Target, nicotinamidase: MKNALIVVDVQRDFCKGGALEVPEGDKVVEPLNKYIEVFEATKNIIVFTRDWHPSDHISFKERGGPWPPHCIKNTLGAEFHPKLNFPSIAIVVSKANERDKEAYSGFENTGLQELLKELKIEKVFVGGLATDYCVKNTVLDALKLNFKTYLLVDAIRGVNVNPKDSEFAIDEMKKKGAIPTVFEEIRKLLG

Starting minibinder: MKFVAIIENPKDGSTIELRLNEEDGSLTIVYDPNEDGTAKPKDIKAMVKLYKIMKEVIEERRKR

Here is the predicted structure of the unmutated complex.
């Protein structure tokens, strides 16, 4: 049990009809469900991250931040996408819950590093939303923390405030050591 | 449908929440460090212990 799947922020507000819709964000769900099935079948760890903002979070436009209000704790918008599958046992870590702090990375103040160390994880596999924000920052932190880090390129979608933001994010992650991966390769990497 | 058990740290209000999906028996362990924001190492260790125990329980029941 050396591998962890990290499913990043696949929440209603980032998907179709949500308060901060990621273009084609719903399309990460089906491939992520395939990864979840394989990680469970091979008895590997599956962790879900979620944005869990207070209603007056610093990232919101009302506070001078760049985003509309979204993923507000205890609201429907902060719930996971209804078609996202959960394994028989799952771990959820909540992030960006402090009024005055933004946290794009799933590692930022969540205890995720300690969790992975206690579970003796060596390899992390990262997918979800959004390529150019929370996925990127989670991958970069995993690399800084010396995890062997795989980017699930068939299970990510980007905000693309600028049209090439996803492309640039993927290039940066690769240059820092992330290994791009697709579902057809996963069984060899979990062996 | 869901049973929820909540363990709250009285000093900072952080929680470890155990959720049960009664339709398929799946469990989700949710860690919320609360508005104070910083995860505590001993809370993470407690969550990992809970995870390991519940995983064994689930696996043992499936063998029957």
């Amino acid at each position: 049990m050396k591998n962890a799947l990290i499913v990043v922020d696949v929440q209603r507000d980032f998907c179709k009809g949500g308060a901060l819709e990621v273009p084609e964000g719903d399309k990460v769900v089906e491939p992520l469900n395939k990864y979840i099935e394989v990680f469970e079948a091979t008895k590997n760890i599956i962790v879900f991250t979620r944005d869990w903002h207070p209603s007056d979070h610093i990232s919101f436009k009302e506070r001078g931040g760049p985003w509309p209000p979204h993923c507000i704790k205890n609201t429907l918008g902060a719930e996971f996408h209804p078609k996202l599958n959960f394994p028989s046992i799952a771990i959820v870590v909540s992030k960006a819950n402090e009024r005055d702090k933004e946290a794009y990375s799933g590692f930022e103040n969540t205890g995720l590093q300690e969790l992975l160390k206690e579970l003796k994880i060596e390899k992390v596999f990262v997918g979800g939303l959004a390529t150019d924000y929370c996925v990127k920052n989670t991958v970069l932190d995993a690399l800084k923390l010396n995890f062997k880090t795989y980017l699930l390129v068939d299970a990510i979608r980007g905000v693309n405030v600028n049209p090439k933001d996803s492309e640039f994010a993927i290039d940066e992650m690769k240059k820092k050591g992330a290994i791009p991966t697709v579902f057809e390769e996963i069984r060899k990497l979990l062996g | 449908m869901k049973f929820v058990a909540i363990i709250e740290n009285p000093k900072d209000g952080s929680t470890i929440e155990l959720r049960l999906n009664e339709e398929d028996g799946s469990l989700t362990i949710v860690y919320d460090p609360n508005e104070d924001g910083t995860a505590k190492p001993k809370d993470i260790k407690a969550m990992v212990k809970l995870y390991k125990i519940m995983k064994e329980v689930i696996e043992e029941r499936r063998k029957r």

All structures and binding effects below were computed, not measured, and await experimental testing.

## Mutant 1: S26D+M47K

Binder S26, in the third strand, lay against target S88, and M47, in the helix, against target I91 and L115. S26D+M47K was predicted to be severely damaging, and the mutant could not be placed reliably on the target. Burying a charged lysine among hydrocarbon side chains was a plausible cause, although neither change was isolated.

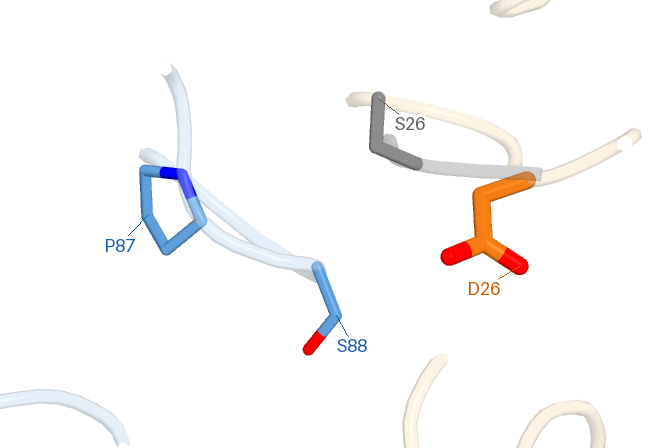
S26D, overlaid on the parent's pose near target P87 and S88, with the old side chain gray, the new one orange and target residues blue. Only one of the repeated predictions is pictured each time, with dashes for its possible hydrogen bonds; the text goes by what most predictions agree on, which may be fewer bonds.

## Mutant 2: T28V+I44L+K55R

In the binder, strand residue T28 touched target A90 and V92, helix residue I44 met target G111, E114 and L115, and K55 met target I89. With T28V+I44L+K55R, the modelled interaction became much weaker. No dependable binding arrangement emerged, leaving the cost of these chemically conservative changes unexplained.

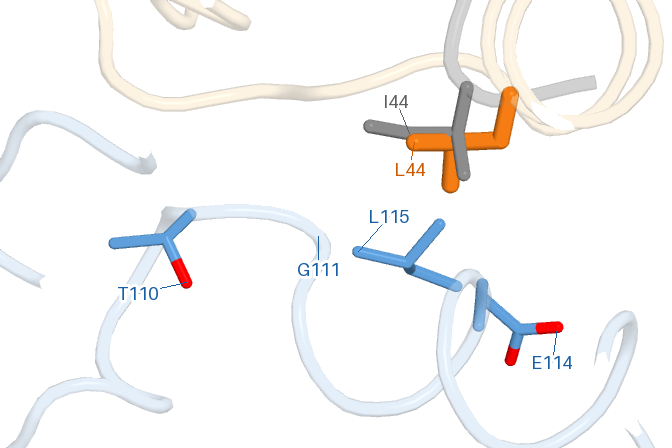
I44L beside target T110, G111, E114 and L115.

## Mutant 3: T28A+V30L+A39M

Binder strand residues T28 and V30 shared target V92, while helix residue A39 touched target T110 and formed a backbone hydrogen bond with target N109. T28A+V30L+A39M came out far behind in the prediction. Its placement was uncertain. The larger leucine and methionine may have crowded the interface, or alanine may have left a gap.

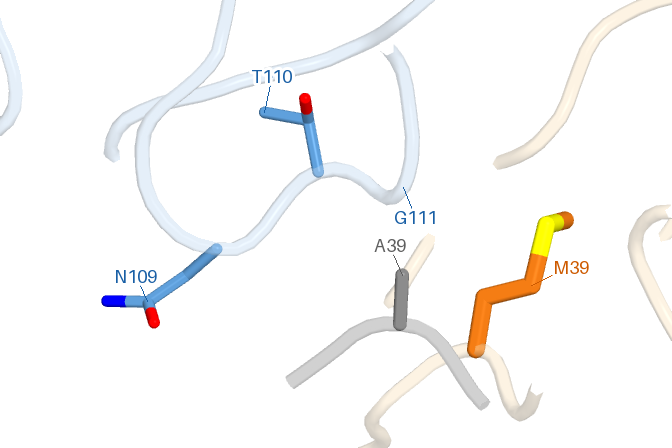
A39M with target N109, T110 and G111.

## Mutant 4: E35D

E35D shortened a binder loop residue that formed a salt bridge with target K73. Predicted affinity was lower. The bridge survived and binder R62 gained another with target E40, but binder V48 lost target L115. The shorter side chain may have kept its partner at the expense of packing elsewhere.

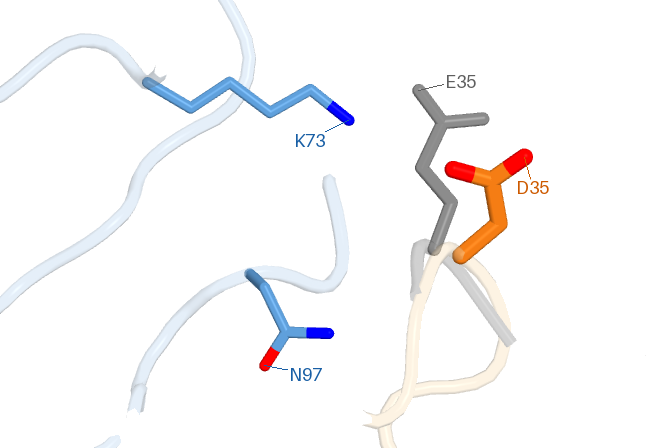
E35D near target K73 and N97.

## Mutant 5: P33T

Binder loop residue P33 only grazed target S94, N97 and N109. P33T was computed to be unfavorable. Threonine hydrogen-bonded to target N97 and touched target T110, but binder N34 lost its backbone bond to N97 and binder D32 switched partners. Proline's restraint of the loop may have been worth more than the added contacts.

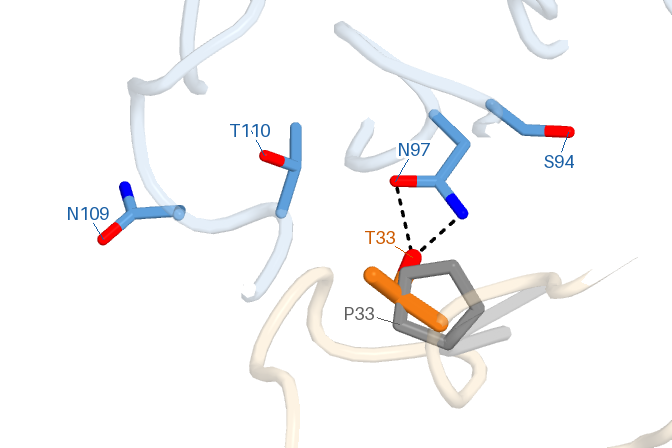
P33T among target S94, N97, N109 and T110.

## Mutant 6: M47I

M47I altered the binder helix where it rested on target I91 and L115. The change was predicted to be advantageous, and this mutant became the parent. Isoleucine retained only I91, while binder K45 gained a salt bridge with target E118, and binder T28 and Y51 reached target F86 and M1, respectively. A compact hydrophobic side chain probably let the helix settle better.

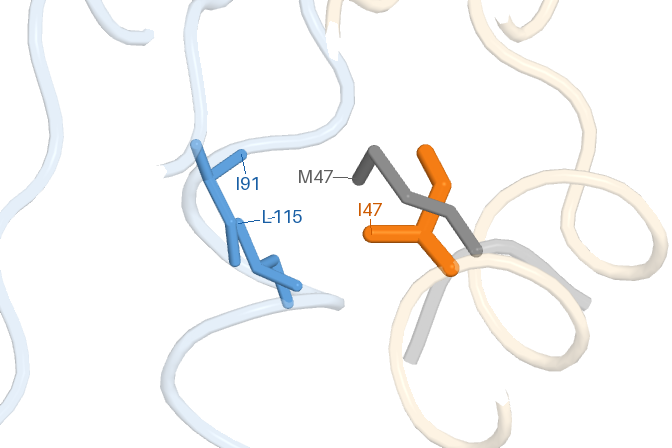
M47I beside target I91 and L115.

## Mutant 7: I29F+K55F

Binder I29 paired through its backbone with target A90 and V92 and touched target I91. Binder K55 contacted target I89 and hydrogen-bonded to the backbone of target K43. Predicted affinity was far lower for I29F+K55F. F29 kept the pairing and added target I89, whereas F55 lost the hydrogen bond and lay against target M1, K43 and I89. Either ring could have disturbed the fit.

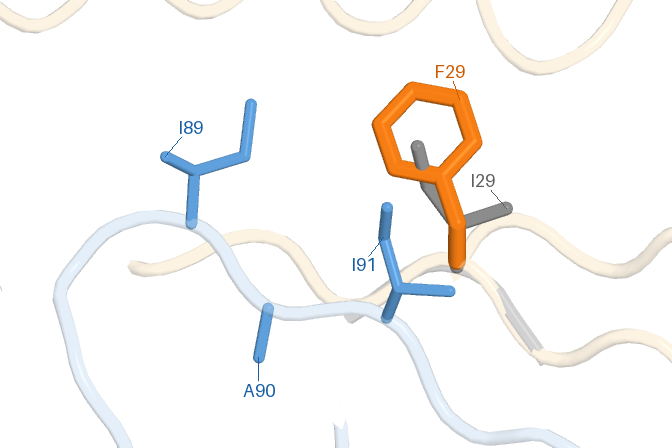
I29F with target I89, A90 and I91.

## Mutant 8: S26T+I29M+I44L

S26T+I29M+I44L changed binder side chains facing target S88, I91 and the G111/E114/L115 patch, respectively. The combination was computed to be strongly unfavorable. M29 added target L115, L44 traded target G111 for E118, and binder Y31 lost a hydrogen bond to target S94. Replacing two beta-branched isoleucines may have shifted the packing, but individual effects were not separated.

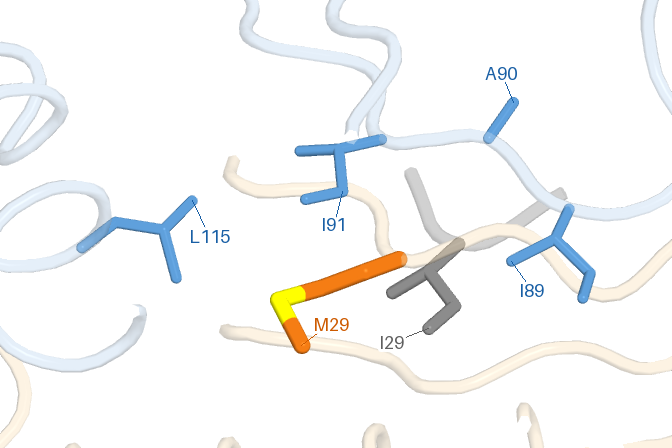
I29M near target I89, A90, I91 and L115.

## Mutant 9: T28V+N34T+D36N

Binder T28 lay against target F86, A90 and V92. In the binder loop, N34 made a backbone hydrogen bond to target N97, and D36 skimmed target E98. T28V+N34T+D36N came out behind the parent in the prediction. These contacts all persisted and so did not explain the result. Loss of the T28 hydroxyl or the D36 charge may have mattered.

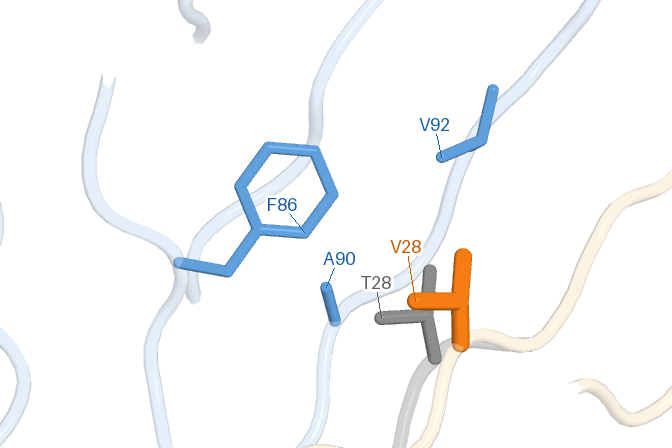
T28V beside target F86, A90 and V92.

## Mutant 10: I29F

I29F alone replaced the binder isoleucine that touched target I91 in the middle of the paired strand. The modelled interaction was much weaker. Phenylalanine again reached target I89, while hydrogen bonds from binder Y31 to target S94 and binder D32 to target W52 disappeared. This change thus sufficed for a large loss. Together with mutant 8, it suggested that this position needed isoleucine's compact, strand-favoring shape as well as its hydrophobicity.

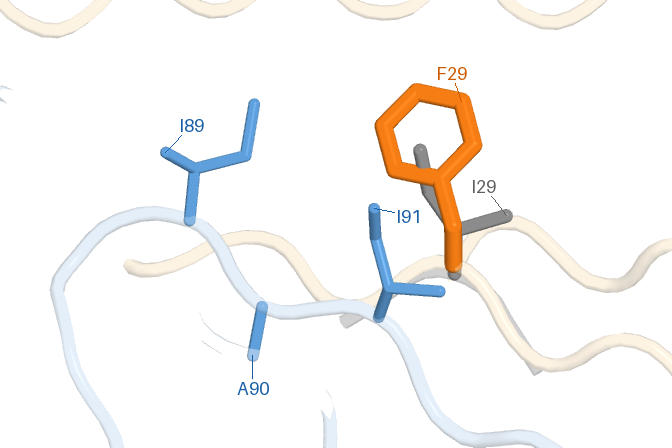
I29F alongside target I89, A90 and I91.

## Mutant 11: S26Y

S26Y put a large ring where the binder's serine had touched target S88. It was predicted to be tolerated, with no clear gain, and was not retained. Tyrosine spread over target F86, P87 and S88, while binder Y51 lost target M1. This end of the strand apparently had room to spare.

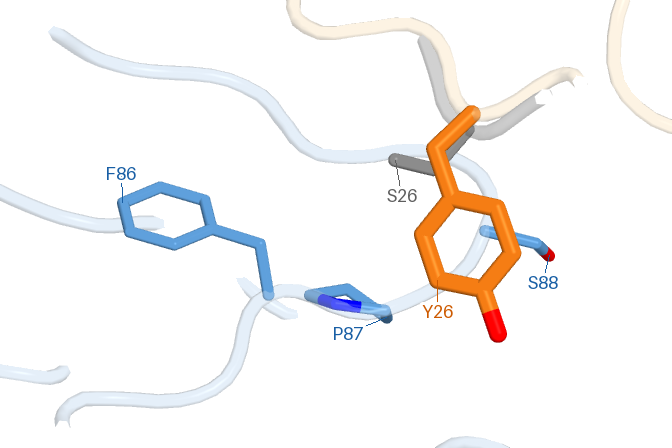
S26Y with target F86, P87 and S88.

## Mutant 12: N34S+T38S+I58V

Binder N34 bonded through its backbone to target N97, loop residue T38 brushed target N109, and helix residue I58 met target S88 and I89. N34S+T38S+I58V left predicted affinity essentially unchanged, and the parent was kept. Both serines preserved the loop contacts, while valine held only S88, suggesting that this residue's contact with I89 was dispensable.

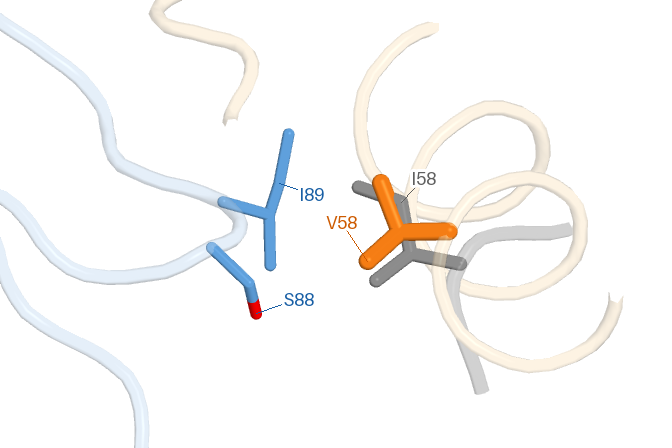
I58V near target S88 and I89.

## Mutant 13: S26A+K40V+M54A

Binder S26 touched target S88, whereas in the binder helix K40 had no stable partner and M54 scarcely reached target I89. S26A+K40V+M54A came out ahead in the prediction and became the parent. Contacts at these positions stayed the same, but binder D32 gained a salt bridge with target R50 and a hydrogen bond to target S94. Both had also appeared in unfavorable mutants, so an effect within the binder itself remained possible.

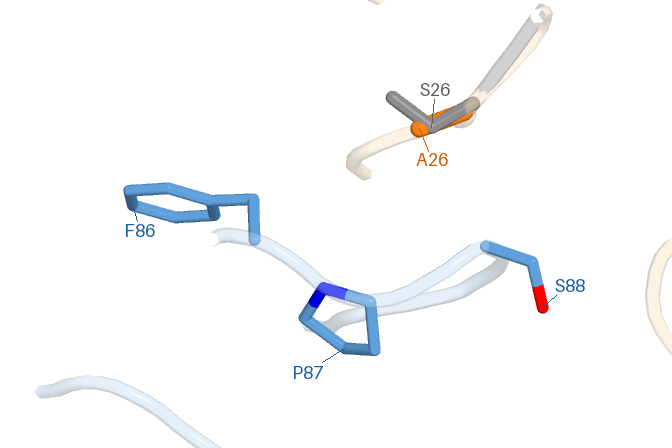
S26A beside target F86, P87 and S88.

## Mutant 14: L27F+G37M

Binder L27 paired with the backbone of target S88 and A90 and touched target I89, while loop residue G37 only grazed target N97, E98 and N109. L27F+G37M was computed to be favorable and was carried forward. F27 kept the pairing but lost I89. M37 settled against target N109 and T110, and binder E35 gained hydrogen bonds with target A96, N97 and E98. A better seated loop was a likely reason, though neither change was tested alone.

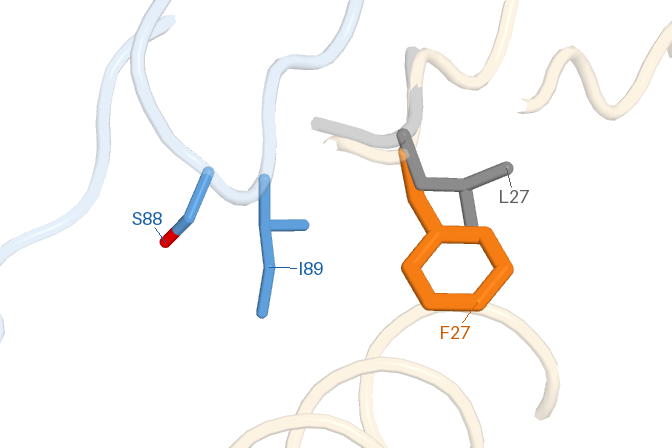
L27F with target S88 and I89.

## Mutant 15: N34S

In the new parent, binder N34 made only marginal contact with target E98 and N109. The prediction put N34S level with the parent, which was kept. Serine stayed near E98, and binder E35 lost its bonds to the backbone of target A96 and N97, implying that those bonds were not essential.

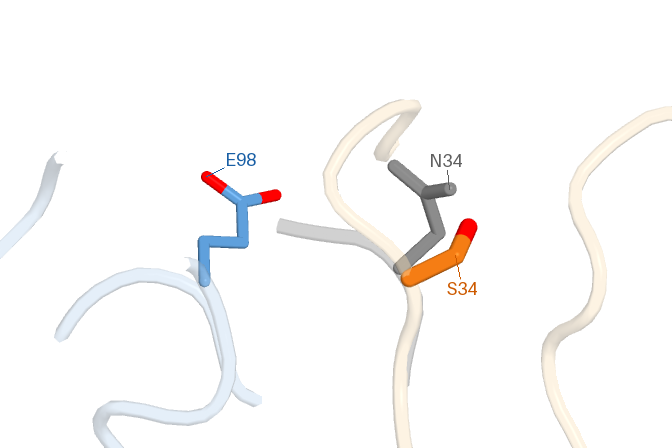
N34S near target E98.

## Mutant 16: D36G

D36G removed a binder loop side chain that hardly contacted target E98 and K101. It was predicted to be highly damaging. Binder E35, M37 and V40 lost their packing against target N109, T110 and G111, respectively. Aspartate probably helped hold the loop in a shape that flexible glycine could not maintain.

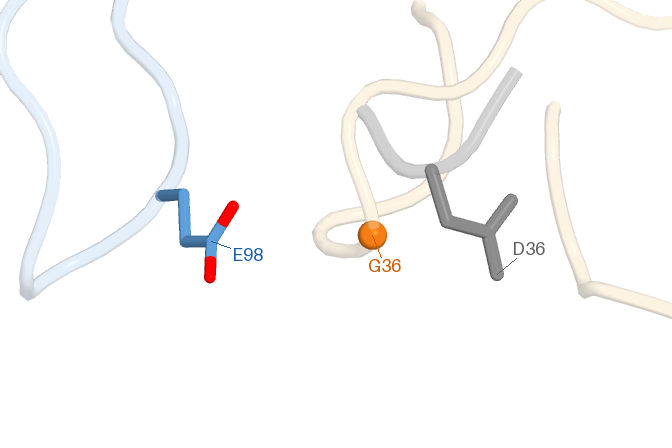
D36G beside target E98.

## Mutant 17: L50F

L50F enlarged a binder helix residue with no lasting target contact. The modelled interaction was about as strong as before, and the change was not kept. Phenylalanine likewise found no partner, consistent with a position outside the interface.

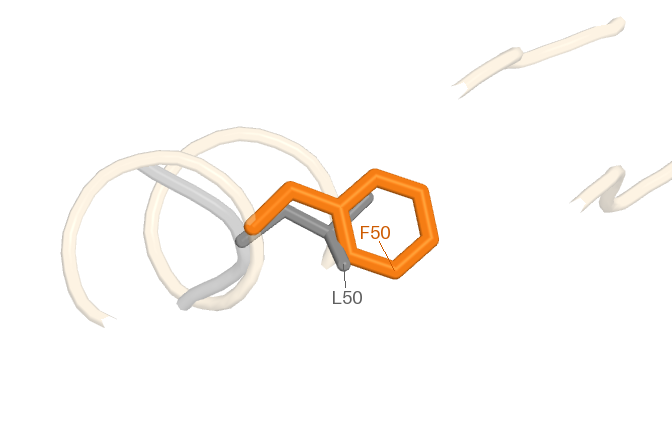
L50F, with no target residue close enough to be drawn.

## Final design

Mutant 14 was the best overall, far ahead of the start in the prediction and with a confidently modelled interface. It carried S26A+L27F+G37M+K40V+M47I+M54A.

Final sequence: MKFVAIIENPKDGSTIELRLNEEDGAFTIVYDPNEDMTAVPKDIKAIVKLYKIAKEVIEERRKR

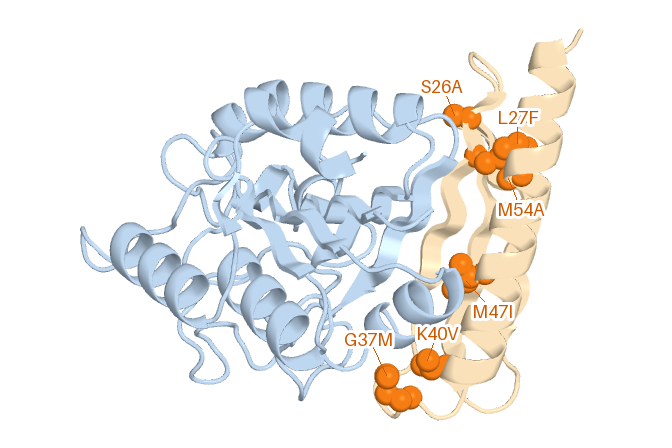
The final complex, with the target pale blue, the binder pale orange and side chains that differ from the start as orange spheres.

The predictions favored a binder that extended the target's sheet, with the backbone of binder residues 27, 29 and 31 paired to target S88, A90, V92 and S94. Isoleucine was preferred at binder position 29, whereas position 26 accepted serine, alanine or tyrosine. Alongside, the helix supplied hydrophobic packing: binder I44 and V48 covered target E114, L115, E118 and L119, and binder Y51 covered target M1, I45, I89 and I91. At binder position 47, isoleucine was favored over methionine.

Between strand and helix, the favored arrangement had acidic binder D32 facing target R50 and S94, binder M37 against target N109 and T110, and binder P33 and D36 apparently shaping the loop. The predictions argued against phenylalanine at binder position 29, threonine at 33, aspartate at 35 and glycine at 36. Methionine at 29, leucine at 44 and lysine at 47 were also suspect, though seen only in combinations. Overall, shape and loop restraint appeared to matter more than added contacts.